Interviewer: The target is thioredoxin-like protein 4A from Nosema: MYYNPLTTIDDINNVVSSNSNTLVIIRIGDISDPLTVSFDELLFRIKNKISKFVKIYFCENIPEVVKGLGLSSSCLLIFYNNHLLEFNIENEIQNYIDFLFEDEEMIEILEECYEVGRKGKKIVKINIK

The starting antibody Fv, with heavy (HC) and light (LC) chains each numbered sequentially, is: VH: EVQLQQSGAELVKPGASVKLSCTASGFTITKLLMHWVKQRPEKGLEWIGRISAADGTTKYDPKFQDKATITADTSSNTAYLQLSSLTSEDTAVYYCAGDVIFSLIYWGQGTTLTVSS VL: DIQMTQSPASLSASVGETVTITCRASGNIDGQLAWYQQKQGKSPQLLVYNGDSLVDGVPSRFSGSGSGTQYSLKINSLQPEDFGSYYCQHYNNDSFTFGGGTKLEIK

Modelled complex:
């Protein structure tokens, strides 16, 4: 089962640090936010295609805590080996995904995240069409 | 707004124990990890340990394993650092800090502990 | 157990200069490194996390870089408010490790 609810930063730190050589997606957000629900629906639809190289976790919105680092209150964080991946979107770097992609686009992005991560790199280029 | 407020300065005798406190506002301490950091004059920052207030689990730097005890009281939203068998080497400023994604983003103002005969 | 060696221990520089502070890890830390600034009489403040990510509100003249075992904090165009102490920090297996610190003196 890919959906184990997280409720604290300790939960996040534990799942990130205990999962080696795989992607860890942390969905941040409050389920009252439609974007949060849309992320969950997307991840659910694609989970069987990515389960071999991705672990997916859901965390309720803790905005005062995560906003201290400049992260969005509804977003995806993607880690590889304790390392937060970064996204180059139109020559701007950000540490999170706050866009809804089509199912196949998201799968391709995650495959690229995995390749970048296992090569010991951290920046993933995303082309918006 | 997340804030950490620490207890006031302490003057204690060698051999005694002391308990320092760190009270959070703007969040419930069960939502993050609470750390303690020591700083002596002319020495850098030393990590003491941390607690997950949600389940009470702790982790310590081996240098502090027999010196420090970290606890939390969720009803008062407060973390504590107890130091035992005090010596002059324990004279320092002690900080509490809140951890987000492996980094200490939230810091208390520090508590000065003086161990003097 | 990863140990962090920070250099230099102290550094003097003039306003407007560029300085670099380094941390070396005893093993590969994969970019899991943070930088803190501590002004005299104040608590430490997080500047950089995840190796190169600036905390909101930190001036863009600060930058973190590095990979593997070597990491740097660069301060471009030093300002009077930049003096103080700087620390790197690594996280591994539920433990935090600080570097020894760098005292930056202006002029």

Designer: All structures here, and all verdicts on whether binding rises, falls or holds, are computed rather than measured.

Interviewer: Round one is HC Val100Ile/Tyr106Asn with LC Asn50Tyr/Tyr91Leu. What do the original residues touch?

Designer: HC Val100 rests on target Val65 and Leu69, while HC Tyr106 hydrogen-bonds to the backbone of target Glu64 and Val65. LC Asn50 bonds to target Leu84 and Lys122, and LC Tyr91 grazes target Ser17. The result is a large predicted loss, with no reliable pose. Removing two side chains that bond to target backbone may explain it.

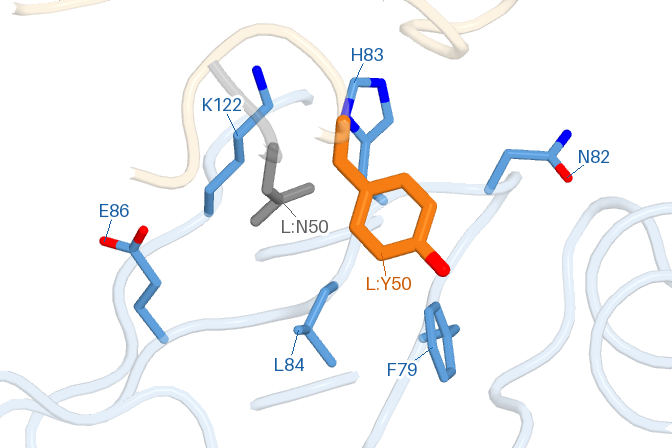
LC Asn50Tyr near target His83, Leu84 and Lys122, with the old side chain gray, the new one orange and target residues blue. In every panel, a dashed line is a polar contact in that particular model; the text follows the consensus of the predictions, so the two can differ.

Interviewer: What about HC Lys31Tyr/Asp55Tyr?

Designer: HC Lys31 lies against target Ile62 and shares a backbone hydrogen bond with target Ile9. HC Asp55 sits near the like-charged target Asp10. The pair brings a large predicted loss and no dependable placement. Relieving repulsion should help in principle, so the contacts leave this unexplained.

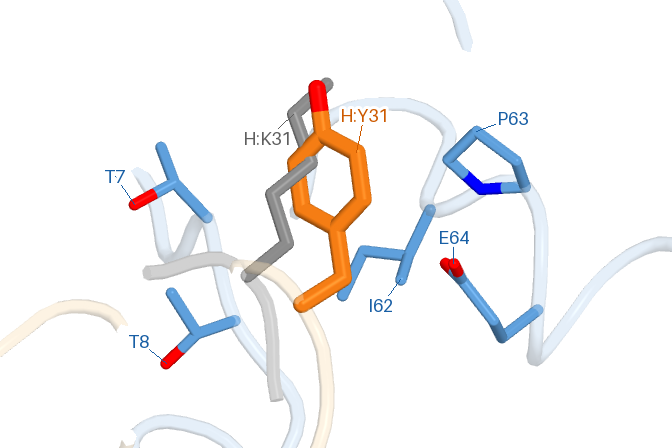
HC Lys31Tyr beside target Thr7, Thr8 and Ile62.

Interviewer: And HC Thr30Ser/Asp55Tyr with LC Gln32Phe?

Designer: HC Thr30 brushes target Thr8, HC Asp55 still faces target Asp10, and LC Gln32 hydrogen-bonds to the backbone of target Asn82. Again the predicted loss is large, and the complex is uncertain. Phenylalanine cannot make glutamine's bond, but no single replacement can be blamed.

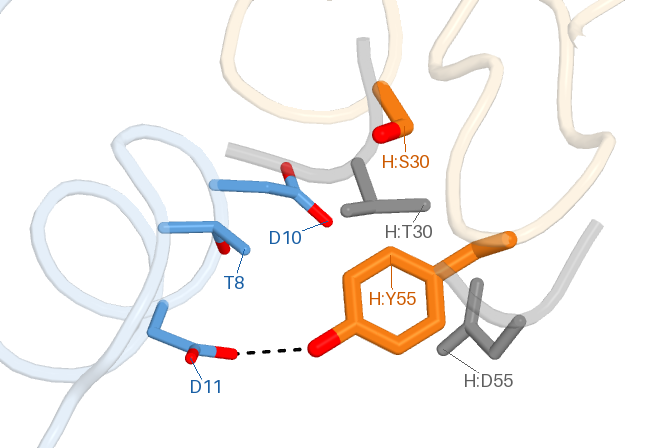
HC Thr30Ser/Asp55Tyr with target Thr8, Asp10 and Asp11.

Interviewer: How does LC Asp30Glu/Tyr49Asn/Asp56Leu fare?

Designer: LC Asp30 has a backbone hydrogen bond with target His83, and LC Asp56 skims target Gly70. LC Tyr49, a framework residue, covers target Leu69 and bonds to its backbone and to target Asn95. A large predicted loss follows, without a trustworthy pose. Asparagine is probably too short to span those partners.

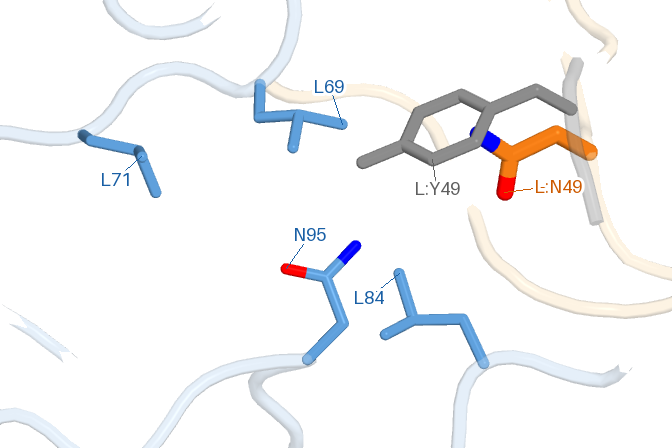
LC Tyr49Asn among target Leu69, Leu71 and Asn95.

Interviewer: What happens with LC Asp52Gln/Ser53Pro?

Designer: In this CDR-L2 pair, Asp52 forms a salt bridge with target Lys122, close to target Glu86, and Ser53 hydrogen-bonds to target Asn95. They give a large predicted loss and no settled pose. Glutamine lacks the charge and proline lacks the hydroxyl, possibly costing two polar links at once.

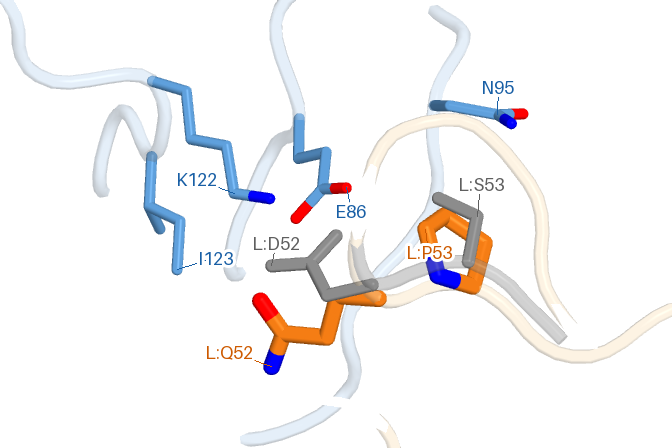
LC Asp52Gln/Ser53Pro near target Glu86, Asn95 and Lys122.

Interviewer: What about HC Ala54Tyr/Asp99Glu?

Designer: HC Ala54 only just reaches target Thr8, and HC Asp99 only just reaches target Ile9 and Asn13. This is a predicted gain, and it becomes the incumbent. HC Tyr54 settles against target Thr8 and HC Glu99 hydrogen-bonds to target Asn13, although HC Ser52 loses its bond to target Asp10. Both longer side chains seem to close gaps, so the credit is shared.

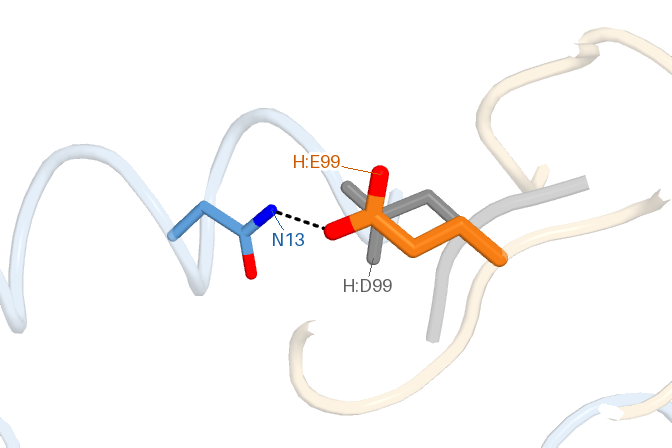
HC Asp99Glu beside target Asn13.

Interviewer: On that incumbent, what does HC Lys31Tyr/Phe102Lys with LC Gly31Asp do?

Designer: HC Lys31 now lies against target Asn61 as well as Ile62. HC Phe102, in CDR-H3, leans on target Asn13 and Val16, and LC Gly31 grazes target His83. The predicted loss is large, leaving no credible pose. The old contacts do not reveal which replacement matters.

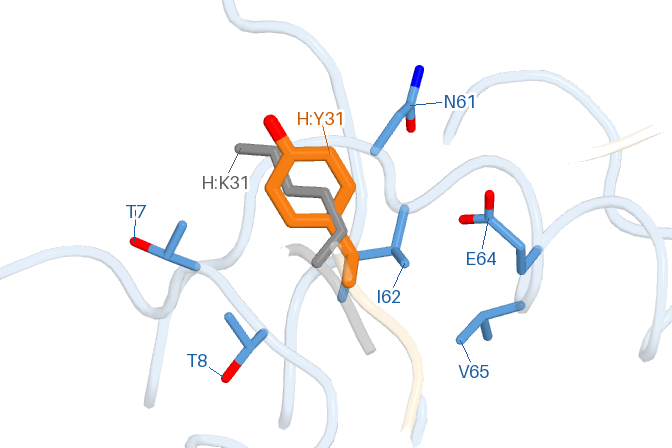
HC Lys31Tyr near target Thr8, Asn61 and Ile62.

Interviewer: And HC Asp55Tyr/Phe102Lys with LC Gly31Asp/Gln32Phe?

Designer: HC Asp55, HC Phe102 and LC Gly31 start as described, while LC Gln32 now hardly meets target Asn82. Together they yield a predicted gain and a new incumbent. HC Tyr55 lies against target Asp11 and hydrogen-bonds to it, and LC Phe32 covers target Asn82 and His83. HC Lys102 keeps contact with target Asn13, while LC Asp31 stays marginal. Trading repulsion for a hydrogen bond and adding aromatic contact plausibly help. Yet all four appeared in losing combinations, so context evidently matters.

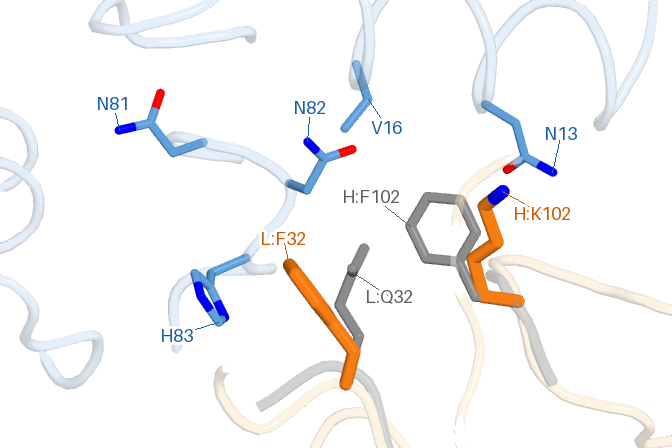
HC Phe102Lys and LC Gln32Phe with target Asn13, Val16, Asn82 and His83.

Interviewer: Next is HC Leu32Val/Tyr106Ser with LC Asp30Lys/Asn50Gly.

Designer: HC Leu32 touches target Ile9 and Val65, and HC Tyr106 bonds to the backbone of target Glu64, Val65 and Gly68. LC Asp30 bonds to target His83, and LC Asn50 to target Leu84 and Lys122. Here comes a large predicted loss, with no convincing pose. Three side chains shrink, probably removing both packing and hydrogen bonds.

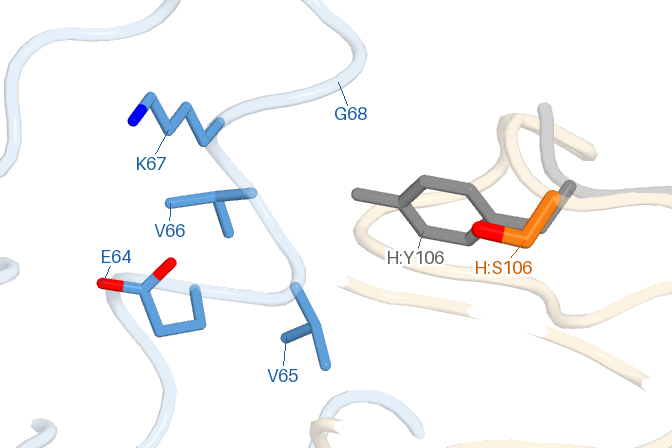
HC Tyr106Ser, laid onto the incumbent's pose, near target Glu64, Val65 and Gly68.

Interviewer: How about HC Lys31Tyr/Ser103Ile?

Designer: HC Lys31 has added a bond to the backbone of target Asn61, and HC Ser103 has no consistent partner. The outcome is a predicted loss. HC Tyr31 keeps the backbone bond with target Ile9 but shifts onto target Thr7 and Thr8, and HC Ile103 merely brushes target Leu69. HC Phe27 and Leu32 both leave target Val65, and that lost hydrophobic contact may be the cost.

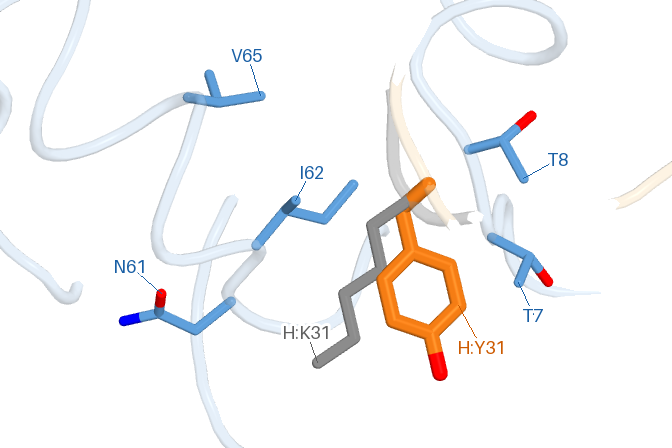
HC Lys31Tyr among target Thr7, Thr8, Asn61 and Val65.

Interviewer: What about HC Leu33Phe with LC Tyr49Phe?

Designer: HC Leu33 sits against target Asp10, while LC Tyr49 covers target Leu69 and bonds to target Asn95. These modest-looking replacements produce a large predicted loss and no reliable pose. The ring at HC 33 may crowd the target, or the missing hydroxyl at LC 49 may matter.

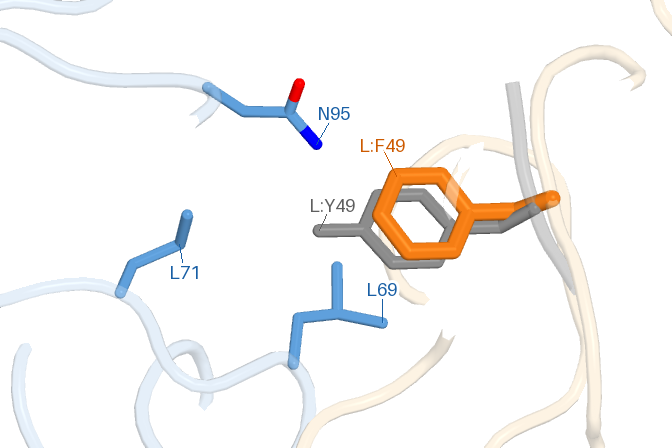
LC Tyr49Phe, laid onto the incumbent's pose, with target Leu69, Leu71 and Asn95.

Interviewer: And LC Phe32Leu/Tyr49Pro/Asp56Leu?

Designer: LC Phe32 covers target Asn82 and His83, LC Tyr49 is as before, and LC Asp56 now rests on target Gly70. It is a predicted loss. LC Leu32 retains only target His83, LC Pro49 has no lasting contact, and LC Leu56 scarcely reaches target Gly70. LC Asn50 also loses its bond to target Leu84, so the light chain's grip appears to thin. A pose survives without LC Tyr49, which casts suspicion on HC Leu33Phe in the previous round.

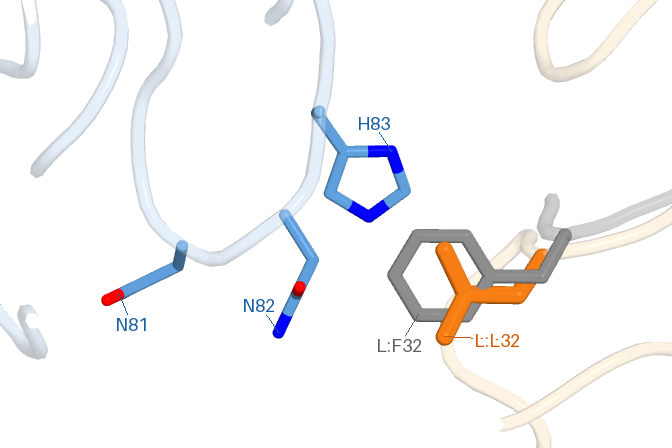
LC Phe32Leu beside target Asn81, Asn82 and His83.

Interviewer: What does HC Lys31Tyr/Ala53Pro/Ile105Val do?

Designer: HC Lys31 still engages target Ile9, Asn61 and Ile62. HC Ala53 has no regular partner, and HC Ile105 lies on target Gly68 and Leu69. This set earns a predicted gain and takes over as the incumbent. HC Tyr31 spreads across target Thr7, Thr8 and Asn61, keeping the backbone bond, and HC Val105 preserves isoleucine's contacts. HC Arg50 gains a salt bridge with target Asp10, and HC Leu33 replaces HC Leu32 against target Ile9. HC Pro53 makes no steady contact but might shape CDR-H2 favorably. Given its earlier showings, tyrosine at HC 31 seems to depend on the accompanying replacements.

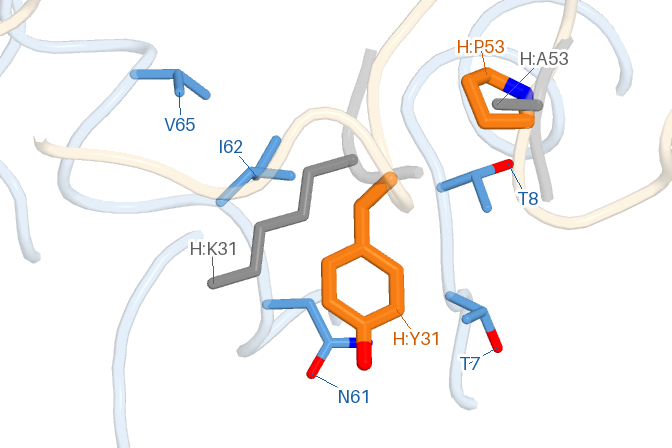
HC Lys31Tyr/Ala53Pro with target Thr7, Thr8 and Asn61.

Interviewer: How does HC Ser52Asp/Tyr55Val/Val100Phe compare?

Designer: HC Ser52 grazes target Asp10, HC Tyr55 bonds to target Asp11, and HC Val100 nestles against target Val65, Val66 and Leu69. The predicted loss is large, with no dependable pose. Aspartate may repel target Asp10, and phenylalanine may overfill a spot that suits valine.

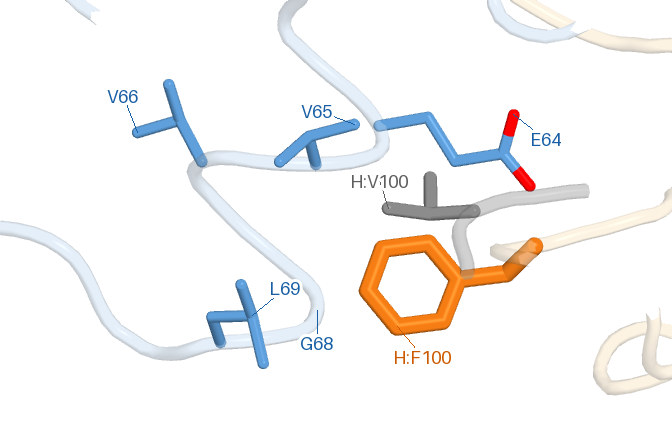
HC Val100Phe against target Val65, Val66 and Leu69.

Interviewer: What about HC Tyr55Asp with LC Asp31Trp/Val55Thr?

Designer: HC Tyr55 holds target Asp11, LC Asp31 skims target Lys122, and LC Val55 skims target Gly68 and Leu69. Predicted binding is essentially unchanged, so the incumbent stays. HC Asp55 and LC Thr55 have no stable contacts, while LC Trp31 lies against target His83 and Lys122. The new packing may offset the lost bond, or HC Tyr55 may simply contribute little.

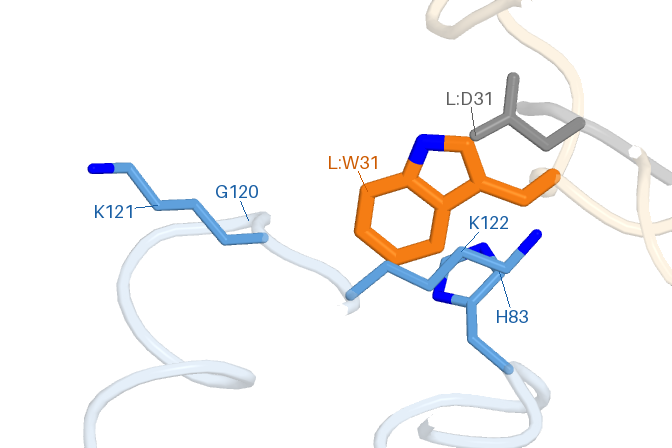
LC Asp31Trp near target His83 and Lys122.

Interviewer: And HC Leu33Phe/Tyr54Trp/Tyr55Gly/Tyr106Phe?

Designer: HC Leu33 touches target Ile9 and Asp10, HC Tyr54 covers target Thr7 and Thr8, and HC Tyr55 holds target Asp11. HC Tyr106 bonds to the backbone of target Val65 and Gly68. A large predicted loss results, without a credible pose. Crowding at HC 33 is again possible, as is the loss of two hydrogen-bonding hydroxyls.

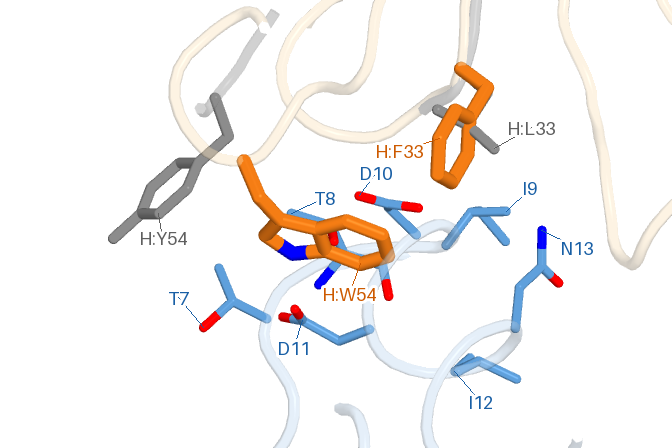
HC Leu33Phe/Tyr54Trp, laid onto the incumbent's pose, with target Thr7, Thr8, Ile9 and Asp10.

Interviewer: Which design comes out best overall?

Designer: The incumbent from round thirteen, a large predicted gain over the start, with a confidently modelled interface. It carries HC Lys31Tyr/Ala53Pro/Ala54Tyr/Asp55Tyr/Asp99Glu/Phe102Lys/Ile105Val and LC Gly31Asp/Gln32Phe.

Its sequence is: VH: EVQLQQSGAELVKPGASVKLSCTASGFTITYLLMHWVKQRPEKGLEWIGRISPYYGTTKYDPKFQDKATITADTSSNTAYLQLSSLTSEDTAVYYCAGEVIKSLVYWGQGTTLTVSS VL: DIQMTQSPASLSASVGETVTITCRASGNIDDFLAWYQQKQGKSPQLLVYNGDSLVDGVPSRFSGSGSGTQYSLKINSLQPEDFGSYYCQHYNNDSFTFGGGTKLEIK

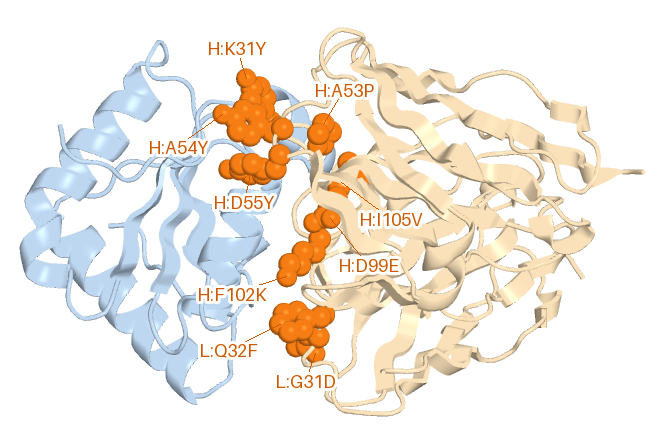
The whole final complex, with the target pale blue, the binder pale orange and side chains that differ from the start as orange spheres.

Interviewer: So what does this target want from a binder?

Designer: The predictions favor compact hydrophobic residues at HC 100, 101 and 105 against the helical patch from target Val65 to Leu69, with HC Tyr106 bonding to its backbone. Around target Thr7 to Asn13, they favor tyrosines at HC 31 and 54, leucine at HC 33, arginine at HC 50 for the acidic Asp10, and glutamate at HC 99 to reach Asn13. Tyrosine at HC 55 suits target Asp11 but appears negotiable.

On the light chain, they favor phenylalanine at LC 32 against target Asn82, LC Tyr49 and Ser53 for target Asn95, LC Asn50 for the backbone of target Leu84, and LC Asp52 for target Lys122.

They disfavor combinations that add bulk at HC 33 or 100, put an acid at HC 52, or replace HC Tyr106, LC Tyr49 or the polar run of CDR-L2. No replacement appears alone, so these preferences are inferences, and the same side chain can fare differently with different partners.